# A minibinder's sheet against a SLOG family protein

A leucine on a helix of the target, a SLOG family protein from Aquabacterium, lies beneath the strands of a 63-residue minibinder. Nothing here was measured in an experiment: all structures and binding effects are computed predictions.

Target sequence: MPCWHCQHYGGSPRRADSPLKAICLLNEAQGAVSVQAKGDSGCESWVASERAPMRLLVCGSLVFPDRHAVFHALDLVLTRRRVDMLIHGAAAGVDTLADQWAVARGIRRQPFPISPEQWARVGMAASPLRNTRMLLEGRPDGVVAFPGGPGTEDMVLQARVAGIPVWRPYA

Starting binder: MKRFTLLASAPMKINGKDALVTLAKDEDGNEIYFILYKGKLYLFEGKESDLKDIDFEELLKEV

A model of the two together, with the target as the first chain:
Amino acid sequence: MPCWHCQHYGGSPRRADSPLKAICLLNEAQGAVSVQAKGDSGCESWVASERAPMRLLVCGSLVFPDRHAVFHALDLVLTRRRVDMLIHGAAAGVDTLADQWAVARGIRRQPFPISPEQWARVGMAASPLRNTRMLLEGRPDGVVAFPGGPGTEDMVLQARVAGIPVWRPYA
Amino acid sequence: MKRFTLLASAPMKINGKDALVTLAKDEDGNEIYFILYKGKLYLFEGKESDLKDIDFEELLKEV
Repeated sequence: MPCWHCQHYGGSPRRADSPLKAICLLNEAQGAVSVQAKGDSGCESWVASERAPMRLLVCGSLVFPDRHAVFHALDLVLTRRRVDMLIHGAAAGVDTLADQWAVARGIRRQPFPISPEQWARVGMAASPLRNTRMLLEGRPDGVVAFPGGPGTEDMVLQARVAGIPVWRPYA
Repeated sequence: MKRFTLLASAPMKINGKDALVTLAKDEDGNEIYFILYKGKLYLFEGKESDLKDIDFEELLKEV
């Protein structure tokens, strides 16, 4: 199977001399991106991209209290598409409620916590870089953004610039 | 399989196109760029000064 036909394949440059390299994205590890063979070689984890379950990123306020609002919006997503992975920042509020939703619905979760070491190493940059890791490693097909603060707005900005759809159910 | 440490990330407009550009360092200390463009992830092994020369439409079109 050529790598460009797989849902784990990032982009598909058609020119052999392209400065952009294709990436096989089979990594679920925290804080790192695993890169595998590029080009037109197939990979063992090939899955037809049009039928793949959705990977969904969720973000919102650290103090958002309304479990029913979170569950309702995420259940609406399930009426439209299967969700294979819930991606979140492992923070309080929306992240915790979305994680609970994924457990209750039997959906895999991919949390992206910021460790004390990361806070110490990069300080305030830790939160935006965690949001970037969610995009690079998590590979969401879409983002659901609940009401939140500057961290939520940074996540939305990064997703939109990256060309990933964002839905704001309670905006 | 290589591991990367993310160093910085910024939205960029490259030849009129929006992309999220992330500087990373591999385990050997080499710097590379991850580029998210239209929801797809690419690896760019050029220099920062070469980023402005990326023509996504030309490089990604069907041949």

That leucine is target L136. Each mutant is made from, and compared with, the baseline, meaning the best design so far.

## The third strand and the following loop

Q: Binder L36, on strand 3, rests against target L135, L136 and A162, while loop residue K38 shares a backbone hydrogen bond with A162. What do L36A and K38F do together?

A: Predicted binding is weaker, and both changes are dropped. The mutant cannot be placed reliably on the target. Alanine may leave the hydrophobic patch underfilled, though the phenylalanine could also be responsible.

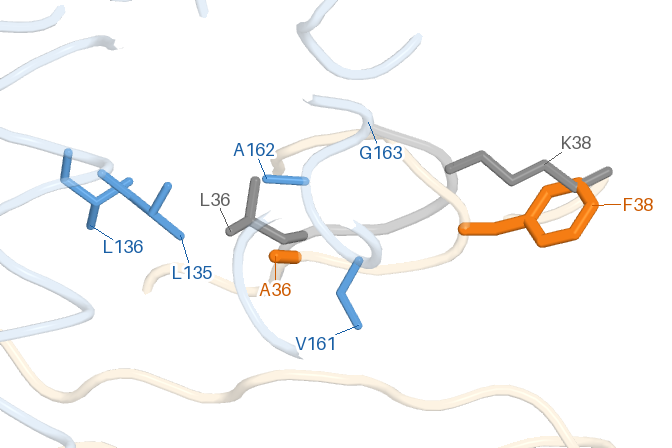
L36A and K38F beside target L135, L136 and A162, with old side chains gray, new ones orange and target residues blue. Throughout, dashed lines are the polar contacts of just the one model drawn; a bond that most other predictions lack is treated as absent in the text.

Q: What about K38H alone, at the residue whose backbone bonds to target A162?

A: Predicted binding is about the same, so the baseline stands. Histidine keeps the bond, and binder M1 gains contact with target E28. A main-chain interaction plausibly leaves some freedom in the side chain.

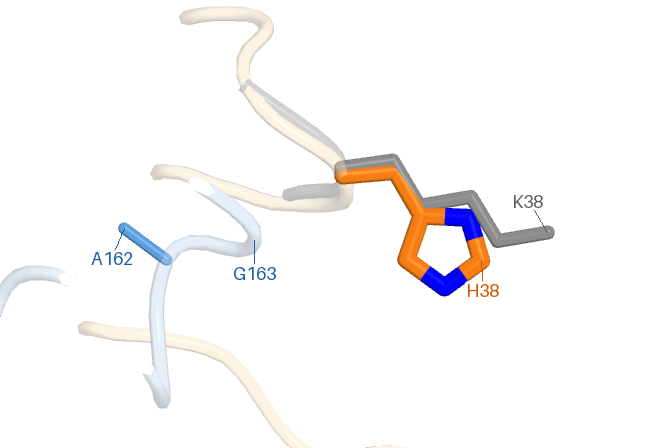
K38H beside target A162 and G163.

Q: Binder F34, on strand 3, touches target I23, V33, V35 and L136. Binder L43, on strand 4, touches target I23 and pairs backbones with K21. How do F34Y and L43P fare?

A: They weaken predicted binding and are discarded. No dependable pose emerges. Proline lacks an amide hydrogen and may distort the strand, while tyrosine brings a hydroxyl among nonpolar neighbours; either could matter.

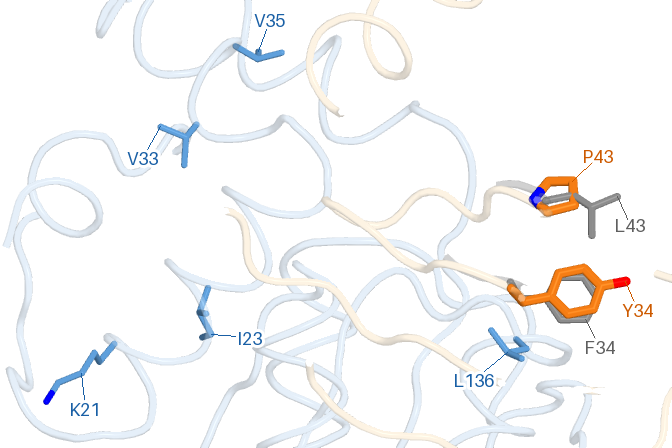
F34Y and L43P with target K21, I23, V33, V35 and L136.

Q: Binder A8, on strand 1, grazes target L129, and binder L36 covers target L135, L136 and A162. What follows from A8R with L36M?

A: Predicted binding is stronger, and this mutant becomes the baseline. Both new residues keep their predecessors' partners. Elsewhere, contacts with target S34 and V35 disappear, and binder K61 approaches the similarly charged target R14. Flexible methionine may fit the patch better, but neither change is tested alone.

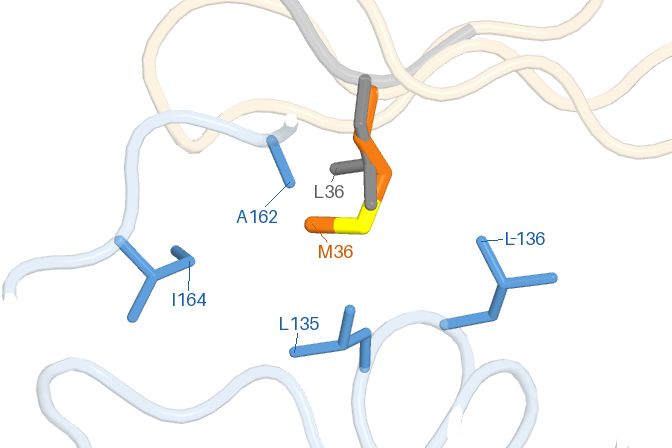
L36M against target L135, L136, A162 and I164.

Q: Binder P11, on strand 1, sits against target V161, and loop residue G39 hydrogen-bonds to target A162 through their backbones. What is the effect of P11F with G39V?

A: Predicted binding is far weaker, so neither is kept. The modelled placement is unreliable. Valine may resist a loop shape that glycine allows, or phenylalanine may crowd target V161.

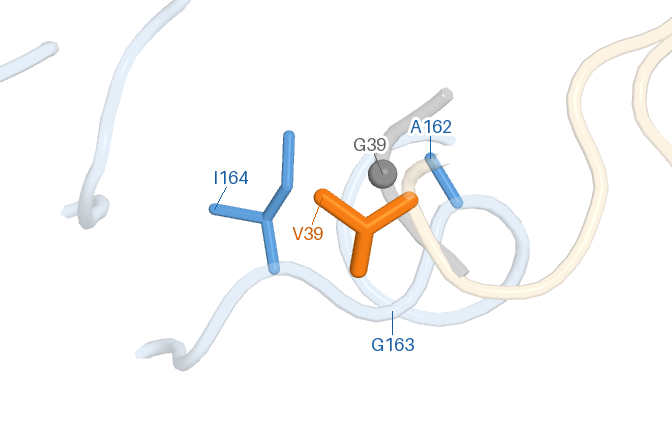
G39V near target A162, G163 and I164.

## The first and fourth strands

Q: In the baseline, binder Y42 on strand 4 hydrogen-bonds to the backbone of target G10 and lies against G10 and A22. What does Y42R do?

A: It gives weaker predicted binding and is set aside. Arginine finds no lasting partner, and binder F56 and L59 lose target L20 and P19, respectively. The ring and its hydroxyl probably help secure this edge.

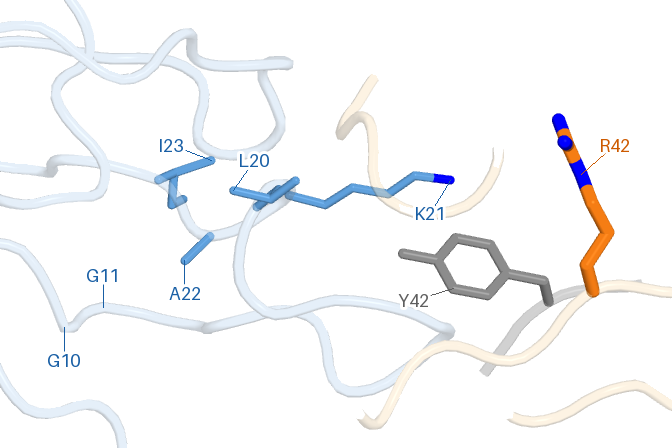
Y42R near target G10, L20 and A22.

Q: Binder S9, on strand 1, both touches and hydrogen-bonds to target T132. What happens with S9A?

A: Predicted binding becomes far weaker, and serine stays. Alanine still touches T132, but the hydrogen bond is gone and the binder shifts. The hydroxyl seems to help position this baseline.

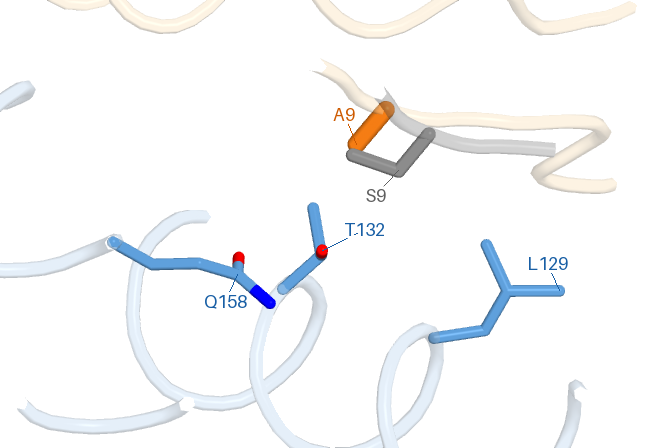
S9A with target L129, T132 and Q158.

Q: Binder F34 now contacts target I23 and L136, while binder L59, in the final loop, contacts target P19 and L20. How does F34L with L59I compare?

A: There is little difference in predicted binding, and the baseline holds. Binder L34 only brushes the ring's partners, I59 keeps its contacts, and binder E45 gains a salt bridge to target K21. The ring may be dispensable, or the bridge may compensate.

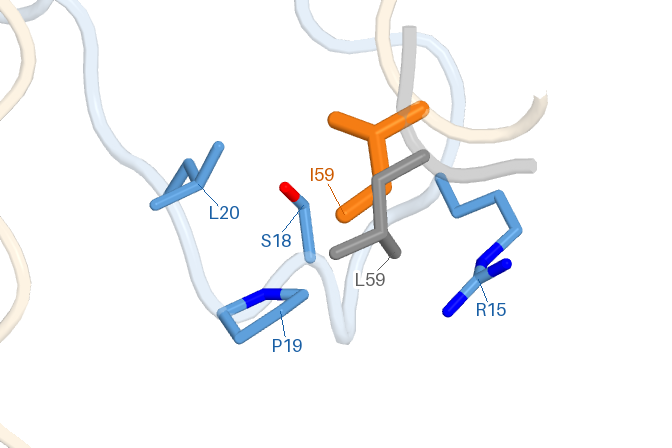
L59I beside target P19 and L20.

Q: Binder L41, on strand 4, pairs backbones with target I23 and nestles against I23 and L136. What comes of L41F?

A: Weaker predicted binding rules it out. Phenylalanine touches target L135 and L136 but gives up I23, hydrogen bond included. The binder's final loop loses some packing, despite a new salt bridge from E58 to target R15. The bulkier ring may pull the strand from its partner.

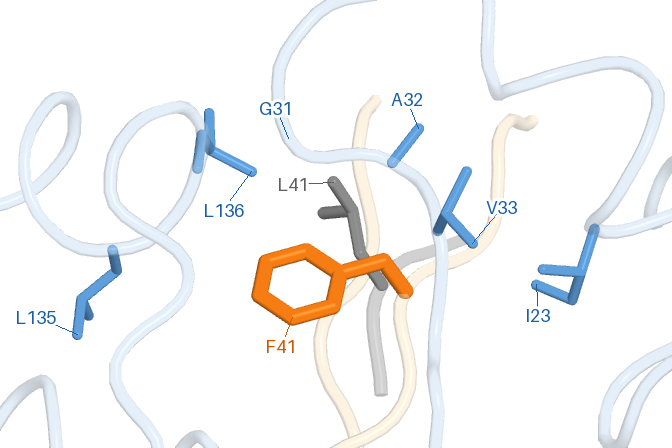
L41F among target I23, V33, L135 and L136.

## The face over the target helices

Q: Binder L6, on strand 1, lies across target T132, R133 and L136; binder T22, on strand 2, meets T132 and L136. What do L6I and T22Q do?

A: The pair makes predicted binding far weaker and is dropped. No trustworthy pose results. Isoleucine branches nearer the backbone and glutamine is longer than threonine, so either might spoil a close fit.

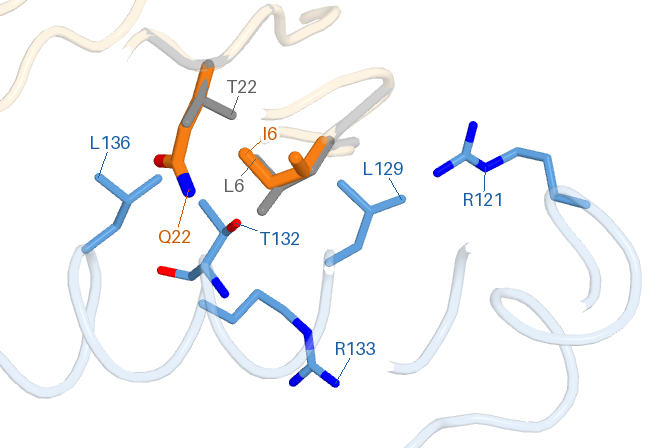
L6I and T22Q laid onto the baseline pose, near target T132, R133 and L136.

Q: Binder P11 touches target V161, and binder L20, on strand 2, touches target Q158 and A162. What about P11V with L20F?

A: Predicted binding is far weaker, leaving the baseline in place. The binder's position is uncertain. Both changes stay nonpolar, which suggests that shape matters here as well as hydrophobicity.

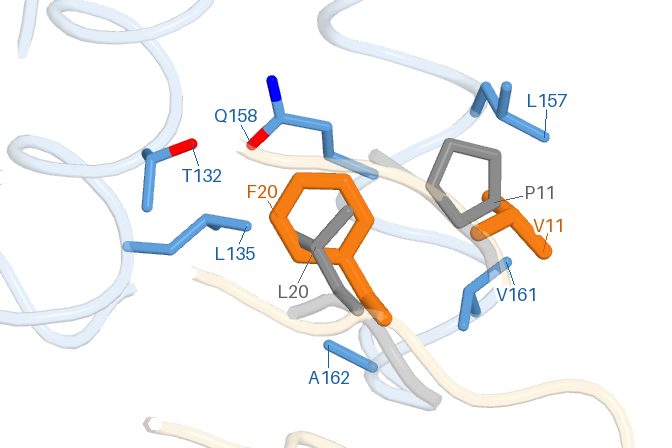
P11V and L20F near target Q158, V161 and A162.

Q: Binder L6 spans target T132, R133 and L136, and binder F56, in the final loop, leans on target L20. How does L6R with F56Y turn out?

A: This mutant has far weaker predicted binding and is discarded. It finds no reliable placement. A positive charge beside target R133 and L136 is a plausible cause, although F56Y cannot be excluded.

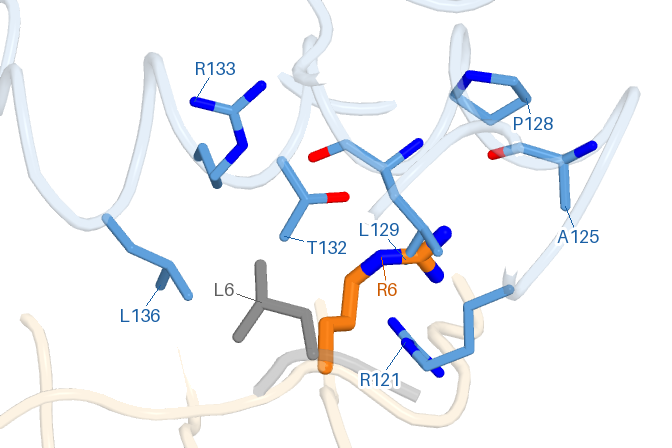
L6R laid onto the baseline pose, beside target T132, R133 and L136.

## The loops and their neighbouring strands

Q: In the binder's loops, E45 skims target P19 and L60 rests on target P13. What results from E45A with L60M?

A: Predicted binding is far weaker, so both are abandoned. The binder moves: A45 touches target H5 and bonds to the backbone of target A22, while M60 has no stable partner. Contacts form with target Y9, L25 and L26, but some packing on I23 and A162 is lost. The new contacts apparently do not repay the old.

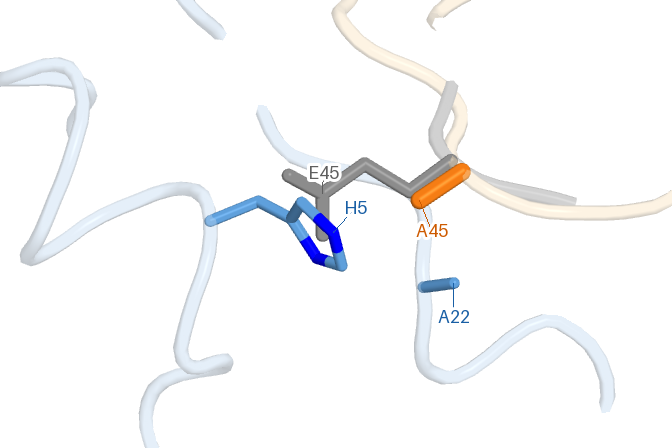
E45A near target H5 and A22, with the old binder laid onto the new pose.

Q: Binder L7, on strand 1, scarcely reaches target L129, and K38 bonds to the backbone of target A162. What do L7I and K38R bring?

A: Predicted binding is essentially unchanged, and neither is adopted. Both interactions persist, and binder P11 adds contact with target L157. As with K38H, the backbone seems to be what counts at position 38.

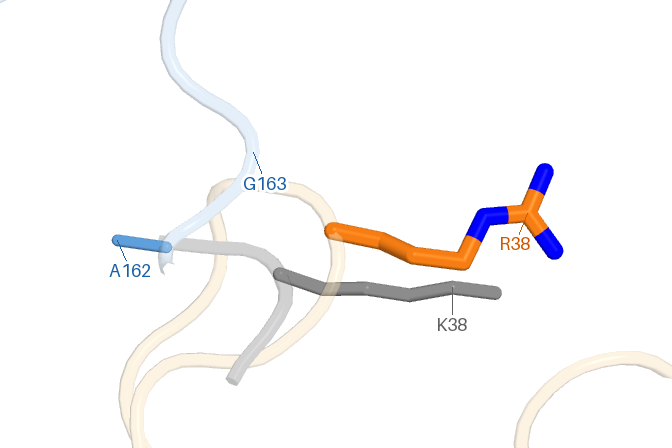
K38R beside target A162 and G163.

Q: Binder F34 touches target I23 and L136; binder L43 touches I23 and pairs backbones with target K21. How does F34L with L43E fare?

A: Predicted binding stays about level, and the baseline remains. Binder L34 keeps target L136, E43 has no consistent contact, and the final loop loses some packing. The contacts of position 43 thus look dispensable, so any harm from the earlier proline more likely involves strand shape.

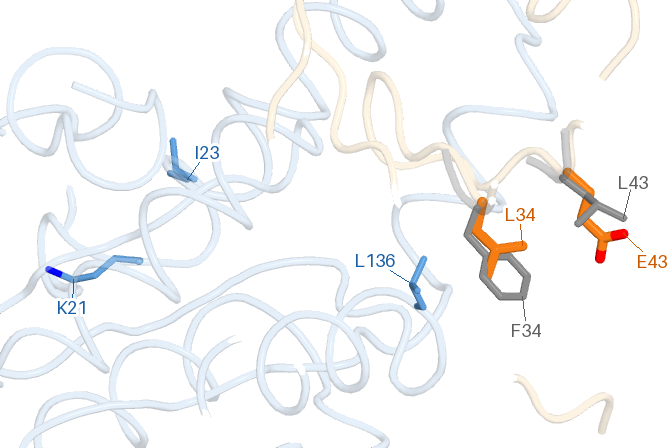
F34L and L43E with target K21, I23 and L136.

Q: Binder M36 sits on target L135, L136 and A162. What does M36Y do?

A: It leaves predicted binding far weaker, so methionine is retained. No credible pose is found. A rigid ring with a polar tip probably cannot fit where leucine and methionine do.

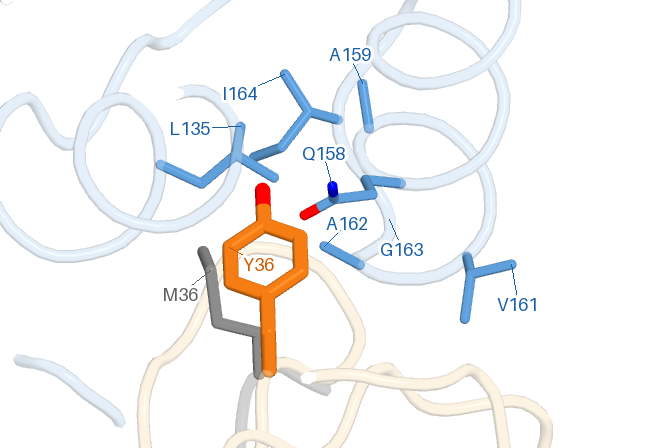
M36Y laid onto the baseline pose, near target L135, Q158, A162 and I164.

## The rim of the interface

Q: Binder D18, on strand 2, makes only glancing contact with target V161. What follows from D18I?

A: Stronger predicted binding makes this the new baseline. Isoleucine still only grazes V161, but the pose shifts and binder L20 now reaches that valine. Binder F34 and L41 leave target I23, and S9 loses its hydrogen bond to target T132, so that bond is not needed in every pose. Removing a charge beside a nonpolar patch may favor the new seating.

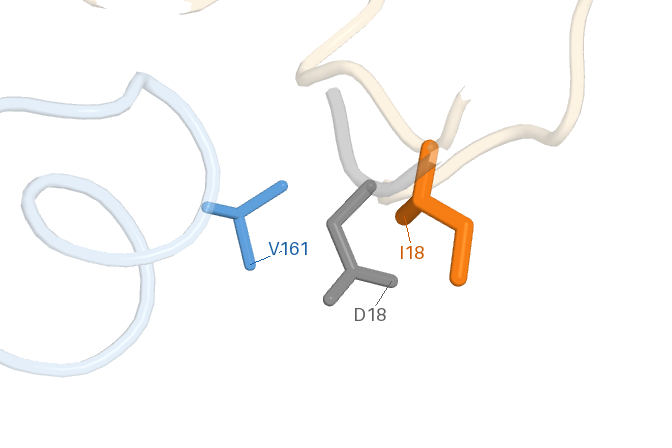
D18I beside target V161.

Q: Neither S49, in the binder's helix, nor I54, in the loop beyond, keeps steady contact with the target in this baseline. What do S49E and I54V do?

A: Predicted binding is weaker, and the pair is dropped. Neither new residue engages the target, so the contacts do not explain the result.

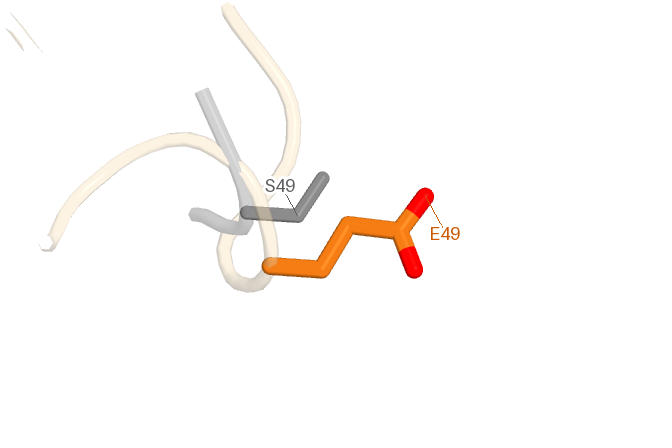
S49E, with no target residue near enough to draw.

Q: Binder P11 still rests on target V161. What happens with P11A alone?

A: Predicted binding is far weaker, and proline stays. Alanine also touches V161, but the binder shifts. Proline's constrained backbone may set the local shape, which would also fit the mutants carrying phenylalanine or valine here.

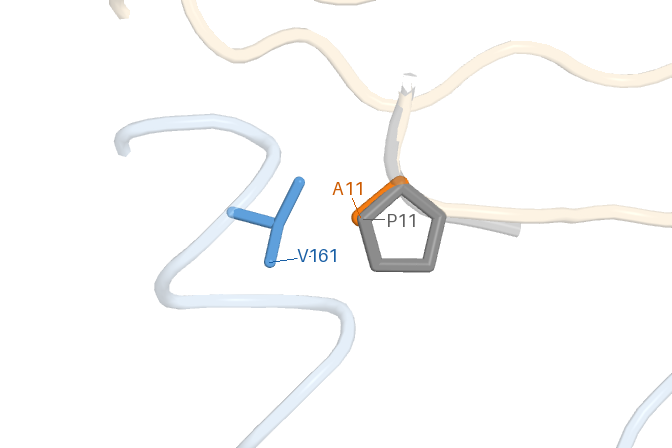
P11A beside target V161, with the old binder laid onto the new pose.

## The whole interface

The best design carries A8R, D18I and L36M. Its predicted binding is far stronger than that of the starting binder, and its interface is modelled with confidence.

Final binder: MKRFTLLRSAPMKINGKIALVTLAKDEDGNEIYFIMYKGKLYLFEGKESDLKDIDFEELLKEV

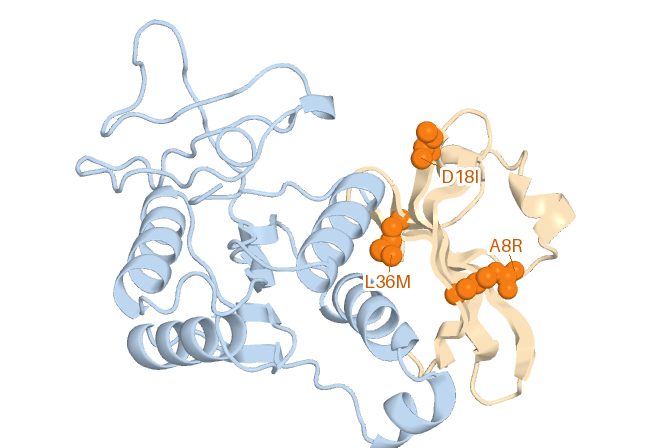
The final complex, with the target pale blue, the binder pale orange and side chains that differ from the start as orange spheres.

The predictions favor a closely fitted, mostly nonpolar sheet across two helical patches. Around target T132, L135 and L136, they favor binder leucines at 6 and 41, small hydroxyl-bearing residues at 9 and 22, phenylalanine or leucine at 34, and a flexible hydrophobic chain such as methionine at 36. Around target V161 and A162, they favor binder proline at 11, leucine at 20, isoleucine over aspartate at 18, and backbone hydrogen bonds from position 38 and G39. The preferences at 6, 20, 22, 34 and 39, and for methionine over leucine at 36, rest only on paired changes.

Binder position 38 accepts lysine, histidine or arginine. The predictions argue against aromatic rings at 36 and 41, alanine at 9 or 11, and arginine at 42, and less certainly against a positive charge at 6 or proline within strand 4.